Antibody Fv substitutions against a FeoC domain protein

The target is a bacterial transcriptional regulator, an HTH-type FeoC domain-containing protein: MILTDIQVYLEKCGKISLAELALHFQMDANAMRPLLKRLIHKGRIRLMTGEKCTNCCNCASEMIEFYEWVGLSHS

The starting Fv, with its heavy chain (HC) and light chain (LC) each numbered sequentially: VH: QVQLVQSGAEVKKPGASVKVSCKAFGYTFTDFGIHWVRQAPGQGLEWVGWIDPDDGDTRYAQKFQGRVTMTRDTSISTAYMELSRLRSDDTAVYYCARNIFEEPLALGSWGQGTMVTVSS VL: DIQMTQSPSSVSASVGDRVTIACQASQYINILVNWYQQRPGKAPQLLIYKASTLQSGVPSRFSGSGSGTDFTLTINSLQPEDFATYYCQQGYQIGLTFGGGTKLEIK

Predicted structure:
């Protein structure tokens, strides 16, 4: 399932941007947000904003969206 | 409206086990994690563990590892916490709690609590 | 584990007073601290998450601040219903830990 695949990848990465997630899964970033929100609700990951953005083309959205694993890693 | 309703108070002897239930209302049960937190009389709050009701995955605080089992029954939207080999210092109110949708580790909805008394 | 040290352990104050409660984490936790109010005989209730964000329905006299390791909860214009115990809790990683609590007594 795509949701399980995203969860496993996030656990492996620890912290990753929305842009990088969208690229990896070859999905539109807006299509990914609902899936990532489900993982937040489950208590698996957290949304982090406020990281510096070096590639912002317009000031309307200057914040980079990062997602961080909050669970314990499997060994 | 989110509501968590817990089973009633229990009195147990040392060495026994207790199983506390937490029934969820007002949301899709499998969409949110359930935490268990206890409070001994006159004491502070202590995290016991967490369960993902969707797949049954769990995480337990180290001091309870080997004595606690968290399970769920998705058909009745109910989470369970079972604590074995009870001792007198396990006497506490046990709460179930659900995270808010904005933050995974902020506990916005709490059950009413279940008093577990362990006495000789 | 991340230890949360809360001070003072108790405080007595009058209606209308300003009360400040401190919480210190044993390591950097960004702004990921939550605050709870627990009235006698009741379950805890979330007041603030992410250091300064008020939970829906919480009166504006409650505020929070801090980042890194040092955090505060402030109650402006204390009301009789604010008699309770207050807990901070790190929301940085699974394995939740709470401060020892601050009991607020109204004179």
């Amino acid at each position: 399932m795509i949701l399980t695949d995203i969860q496993v990848y996030l656990e492996k990465c620890g912290k990753i941007s929305l842009a990088e997630l969208a690229l990896h899964f070859q999905m539109d970033a807006n299509a990914m947000r609902p899936l990532l929100k489900r993982l937040i609700h489950k208590g698996r990951i957290r949304l982090m904003t406020g990281e510096k953005c070096t590639n912002c083309c317009n000031c309307a959205s200057e914040m980079i969206e990062f997602y961080e694993w909050v669970g314990l890693s499997h060994s | 409206q989110v509501q968590l309703v817990q089973s009633g108070a229990e009195v147990k002897k040392p060495g026994a086990s207790v199983k506390v239930s937490c029934k969820a209302f007002g949301y899709t049960f499998t969409d949110f994690g359930i935490h268990w937190v206890r409070q001994a009389p006159g004491q502070g709050l202590e995290w016991v563990g967490w369960i993902d009701p969707d797949d049954g995955d769990t995480r337990y605080a180290q001091k309870f590892q080997g004595r606690v089992t968290m399970t769920r029954d998705t058909s009745i939207s109910t989470a369970y916490m079972e604590l074995s080999r009870l001792r007198s210092d396990d006497t506490a109110v046990y709460y179930c709690a659900r995270n808010i949708f904005e933050e995974p580790l902020a506990l916005g909805s709490w059950g009413q609590g279940t008093m577990v008394t362990v006495s000789s | 584990d991340i230890q949360m040290t809360q001070s003072p352990s108790s405080v007595s104050a009058s209606v209308g007073d300003r009360v400040t409660i401190a919480c210190q984490a044993s390591q950097y936790i960004n702004i990921l601290v939550n605050w709870y109010q627990q009235r006698p005989g009741k379950a805890p209730q979330l007041l603030i998450y992410k250091a300064s964000t008020l939970q829906s329905g919480v009166p504006s006299r409650f505020s929070g601040s801090g980042s890194g390791t040092d955090f505060t909860l402030t109650i402006n214009s204390l009301q009789p219903e604010d008699f309770a115990t207050y807990y901070c809790q790190q929301g940085y990683q699974i394995g939740l830990t709470f401060g020892g609590g601050t009991k607020l007594e109204i004179k």

All structures and binding changes here are computed predictions, not measurements.

1. Problem: HC Arg59 rests against target Leu72 and hydrogen-bonds to its backbone, but lies near the like charge of target Arg44. With the starting Fv as the reference, what does HC R59I do? Solution: Predicted affinity holds about level. Ile59 still touches Leu72, while HC Trp50 and Asp52 gain contacts with target Lys42. Relief from repulsion may offset the lost hydrogen bond.

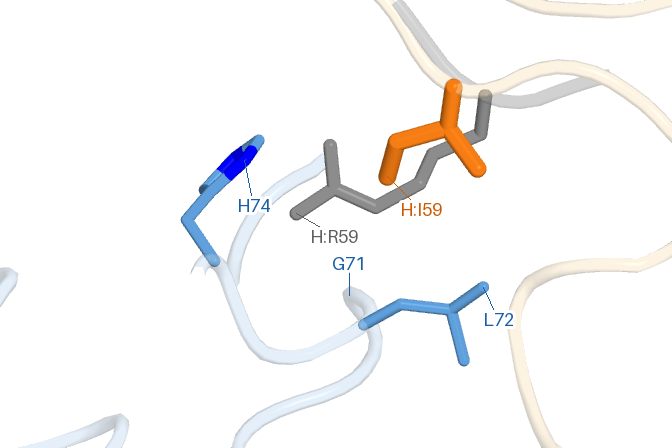
HC R59I, with the old side chain in gray, the new one in orange and target Gly71, Leu72 and His74 in blue. Dashes in these pictures mark polar contacts in a single prediction; the discussion ignores those that don't recur across predictions.

2. Problem: HC Gly33 only grazes target His41 and Lys42, while HC Asp54 forms a salt bridge with that lysine. How does a candidate with HC G33Y and D54S fare? Solution: The modelled interface deteriorates sharply, and no reliable pose emerges. The tyrosine may crowd the target helix, and serine lacks the charge that complements Lys42, but their effects cannot be separated.

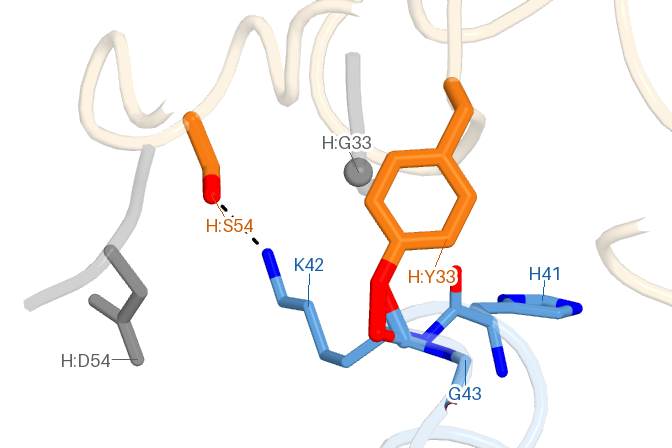
HC G33Y and D54S beside target His41, Lys42 and Gly43.

3. Problem: HC Asp52, in CDR-H2, makes salt bridges to target Lys42 and Arg44. What follows from HC D52N? Solution: Predicted affinity falls steeply, and the Fv cannot be placed with confidence. Asparagine is nearly the same shape as aspartate but neutral, so the negative charge is probably what these basic residues need.

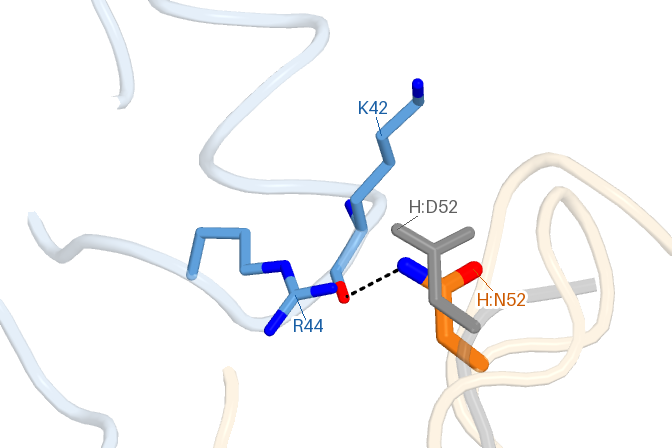
HC D52N with target Lys42 and Arg44.

4. Problem: HC Trp50 lies against target Arg44, and HC Gly33 brushes target His41 and Lys42. What happens with HC G33W and W50E together? Solution: There is a large fall in predicted affinity, with no dependable structure to inspect. Glutamate could in principle pair with arginine, but losing the flat ring at 50, adding bulk at 33, or both may outweigh that.

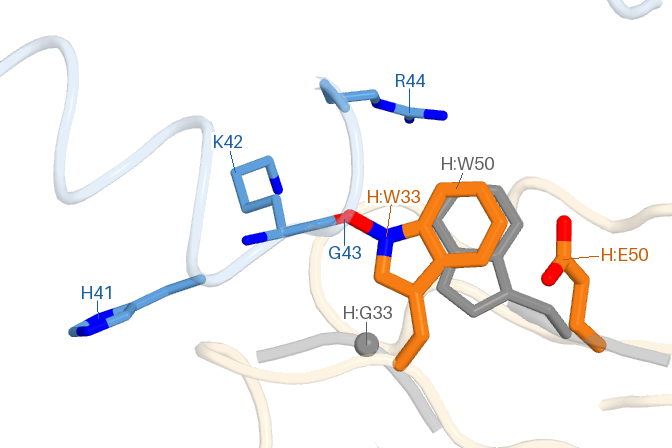
HC G33W and W50E near target His41, Lys42, Gly43 and Arg44.

5. Problem: HC Phe32 contacts target His41, and HC Arg59 contacts target Leu72. Where do HC F32L and R59S take the design? Solution: The modelled interface deteriorates. The new contacts are uncertain; both side chains shrink and could leave looser packing, though neither substitution can be singled out.

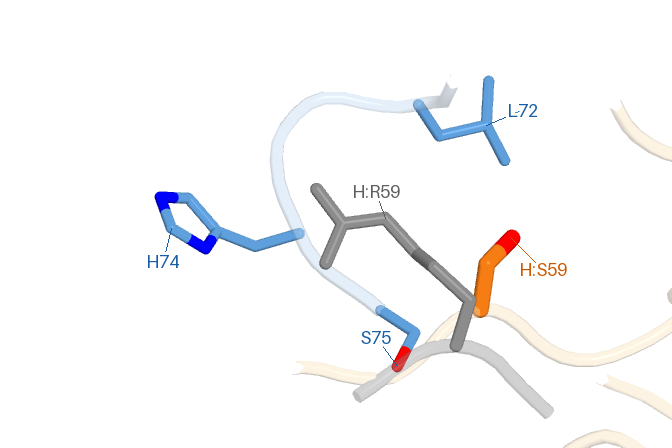
HC R59S with target Leu72, His74 and Ser75.

6. Problem: HC Asn99, in CDR-H3, hydrogen-bonds to the backbone of target His41. What is the effect of HC N99P? Solution: Predicted affinity is essentially unchanged, so the starting Fv remains the reference. Pro99 hardly reaches His41, but HC Pro104 now meets target Ile40, and HC Trp50 and Asp52 add contacts with target Lys42. These may compensate for the missing bond.

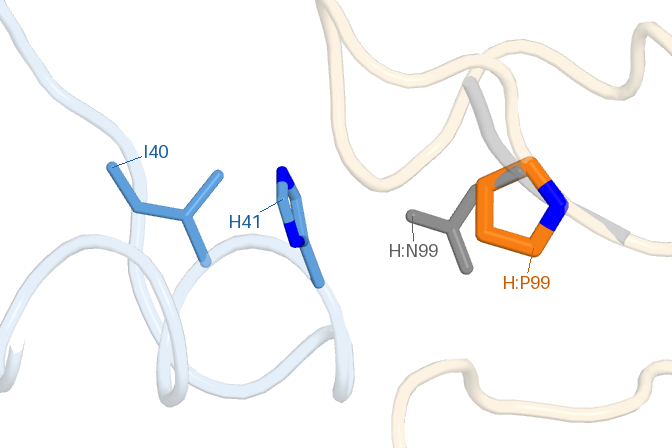
HC N99P next to target Ile40 and His41.

7. Problem: HC Pro104 nestles among target Gly43, Arg46 and Val70. How does HC P104F compare? Solution: The modelled interface deteriorates severely, leaving no trustworthy pose. Proline's compact ring probably fits this spot and shapes CDR-H3 in a way that the larger phenylalanine cannot.

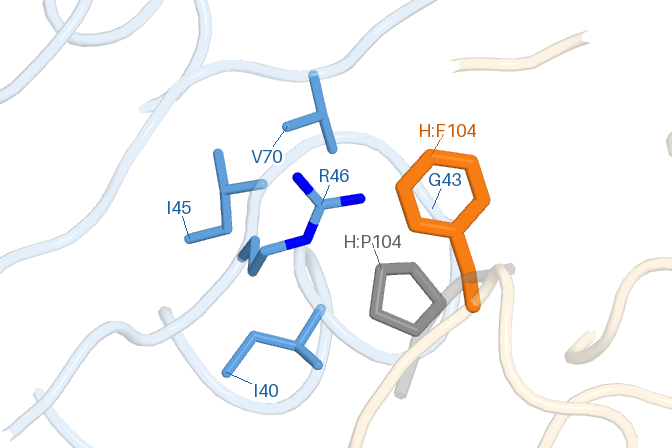
HC P104F among target Ile40, Gly43, Ile45, Arg46 and Val70.

8. Problem: HC Asn99 bonds to the main chain of target His41, and the backbone of LC Gly91 bonds to target Arg46. What comes of pairing HC N99T with LC G91W? Solution: Predicted affinity falls, and the binding geometry becomes unclear. Tryptophan might obstruct Arg46, but the threonine could also be responsible.

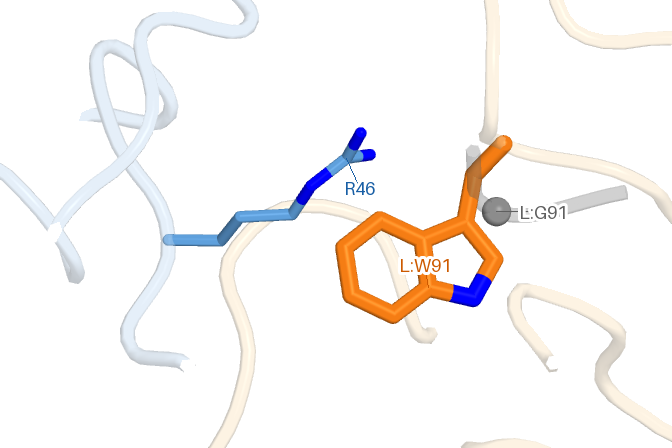
LC G91W with target Arg46.

9. Problem: LC Ile94, in CDR-L3, shares a backbone hydrogen bond with target Val70 and leans on target Gly71 and Leu72. What does LC I94F bring? Solution: This candidate's modelled interface deteriorates. Its contacts cannot be assigned reliably, but a rigid aromatic ring may be too bulky where the two backbones approach so closely.

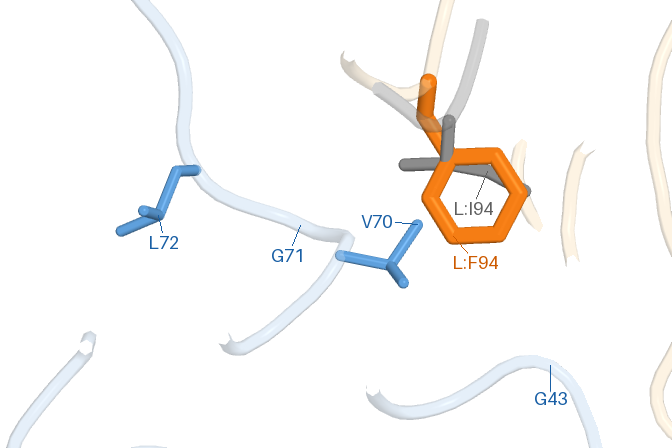
LC I94F near target Gly43, Val70, Gly71 and Leu72.

10. Problem: LC Ile94 again faces the target loop from Val70 to Leu72. What about LC I94L? Solution: Predicted affinity rises, and this candidate becomes the reference. Leu94 keeps the Val70 bond and the Gly71 contact but lets go of Leu72. HC Arg59 gains a hydrogen bond to target His74. HC Trp50 and Asp52 gain contacts with target Lys42, although these also appear without benefit in candidates 1 and 6. Moving the side chain's branch away from the backbone may let the loops settle together more comfortably.

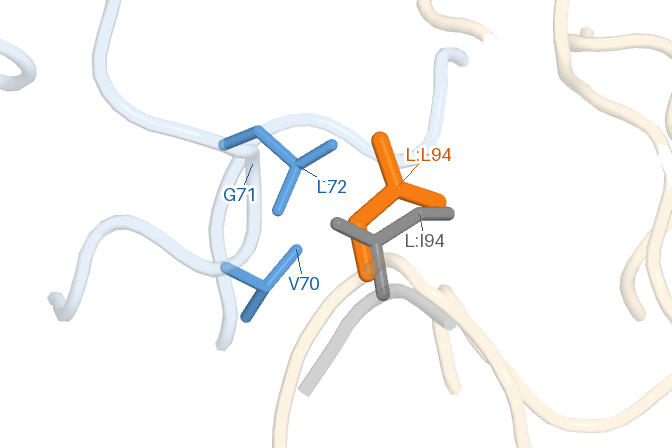
LC I94L beside target Val70, Gly71 and Leu72.

11. Problem: HC Phe32, in CDR-H1, sits against target His41. How does the new reference respond to HC F32T? Solution: The modelled interface deteriorates. Thr32 still touches His41, but target Lys42 loses hydrogen bonds with HC Thr30 and Trp50, along with its packing against HC Asp52. The aromatic ring probably supports this region better than a smaller side chain does.

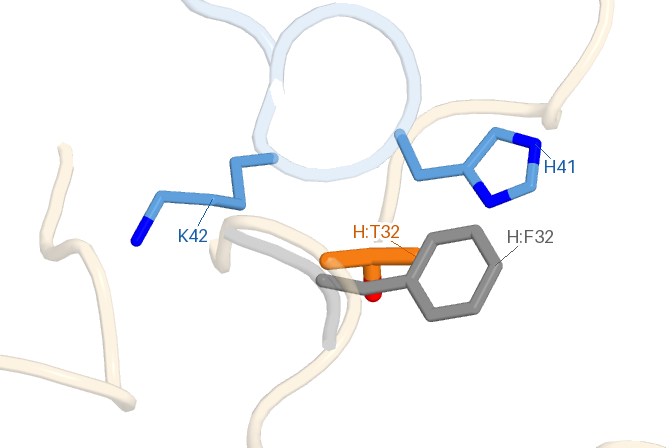
HC F32T with target His41 and Lys42.

12. Problem: HC Asp31 makes a backbone-to-backbone hydrogen bond with target Lys42, and HC Phe101 presses on target His41. What results from HC D31H with F101P? Solution: The modelled interface improves greatly, and both substitutions join the reference. His31 gives up the Lys42 bond and lies against target Arg38, while Pro101 keeps the His41 contact. HC Thr30 loses its bond to Lys42, and HC Asp52 its packing there. Histidine may offer arginine a flat surface, and proline may stiffen CDR-H3, but the gain can be credited only to the pair.

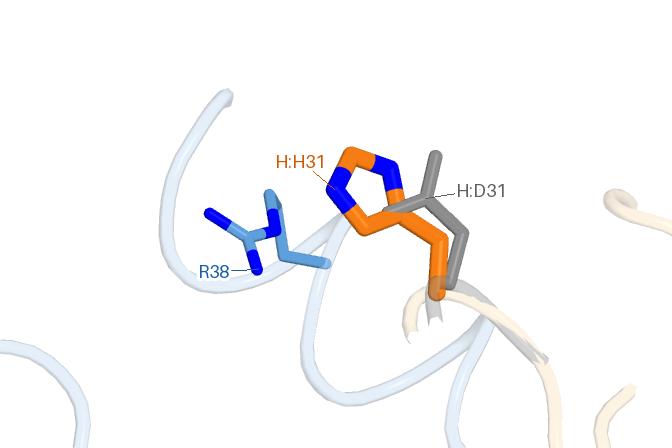
HC D31H beside target Arg38.

13. Problem: HC Pro104 now contacts target Gly43, Ile45, Arg46 and Val70. Which way does HC P104G move the prediction? Solution: Predicted affinity falls. Gly104 has no lasting hold on the target, HC Leu105 leaves Val70, and LC Gly91 loses its bond to Arg46. New contacts elsewhere, including a backbone bond between HC Gly33 and target His41, apparently cannot replace proline's packing and rigidity.

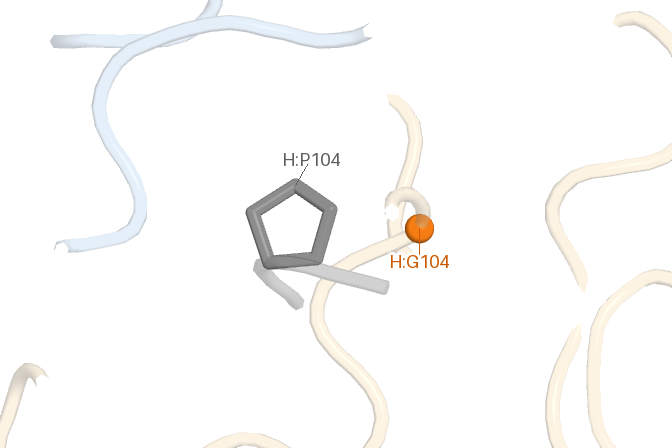
HC P104G, with the old binder laid onto the new pose and no target residue near enough to draw.

14. Problem: HC Asp55 forms a salt bridge with target Arg44. What does HC D55Y change? Solution: With tyrosine here, the modelled interface deteriorates. Tyr55 hydrogen-bonds to target Thr4 instead, and HC Asp54 stops packing against target Lys42. A neutral hydrogen bond seems a poor exchange for a charge pair at this basic patch.

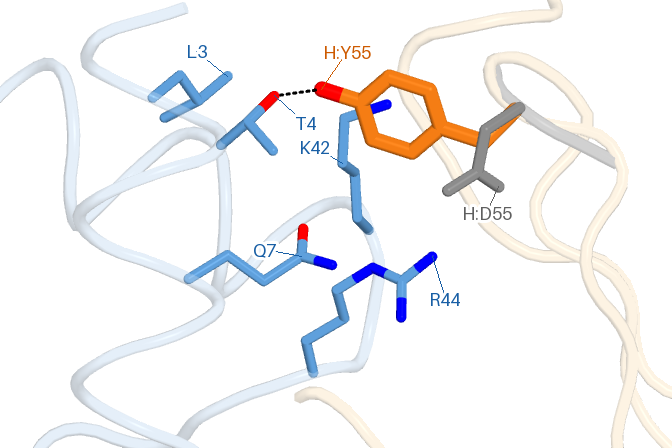
HC D55Y with target Leu3, Thr4, Gln7, Lys42 and Arg44.

15. Problem: HC Thr30 just skims target Lys42. How does HC T30W turn out? Solution: Predicted affinity stays about the same, and the substitution is not carried forward. Trp30 finds no consistent partner on the target, which suggests that its bulk lies outside the interface.

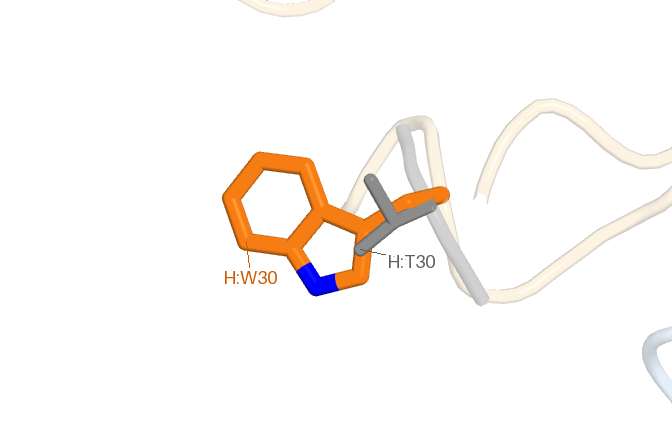
HC T30W, with no target residue close enough to show.

The best design is candidate 12, which carries LC I94L, HC D31H and HC F101P. Its predicted affinity is far above that of the start, and its interface is modelled with moderate confidence.

Its sequence: VH: QVQLVQSGAEVKKPGASVKVSCKAFGYTFTHFGIHWVRQAPGQGLEWVGWIDPDDGDTRYAQKFQGRVTMTRDTSISTAYMELSRLRSDDTAVYYCARNIPEEPLALGSWGQGTMVTVSS VL: DIQMTQSPSSVSASVGDRVTIACQASQYINILVNWYQQRPGKAPQLLIYKASTLQSGVPSRFSGSGSGTDFTLTINSLQPEDFATYYCQQGYQLGLTFGGGTKLEIK

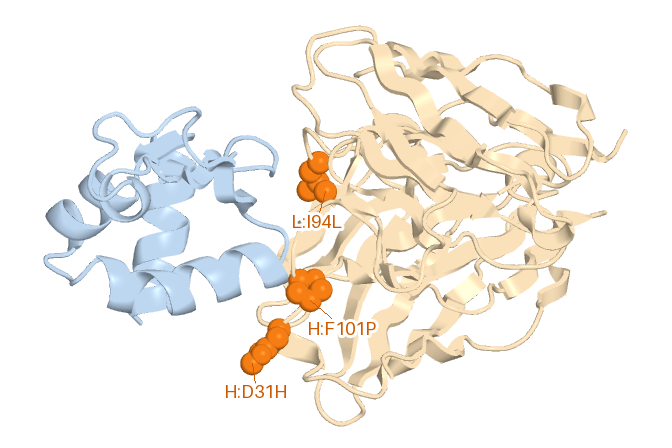
The whole final complex, with the target in pale blue, the binder in pale orange and the side chains that differ from the start as orange spheres.

What does this target want from a binder? The predictions favor an acidic CDR-H2, with HC Asp52, Asp54, Asp55 and Asp57 around target Lys42 and Arg44, and HC Trp50 against the arginine. The case for charge is clearest at 52 and 55, each changed alone. They also favor compact proline at HC 104, amid target Gly43, Ile45, Arg46 and Val70, and leucine at LC 94 beside target Val70 and Gly71. The backbones of LC Gly91 and Tyr92 hold target Arg46. Along the helix bearing target Arg38 and His41, the preferred set is aromatic HC Phe32 with the HC His31 and Pro101 pair.

The predictions argue against neutralizing those aspartates, shrinking HC 32, placing phenylalanine or glycine at HC 104, or using phenylalanine at LC 94. Large rings in place of HC Gly33 or LC Gly91 are suspect, though they appear only alongside other substitutions. HC 30, 59 and 99 each accept a very different side chain with little change in predicted affinity.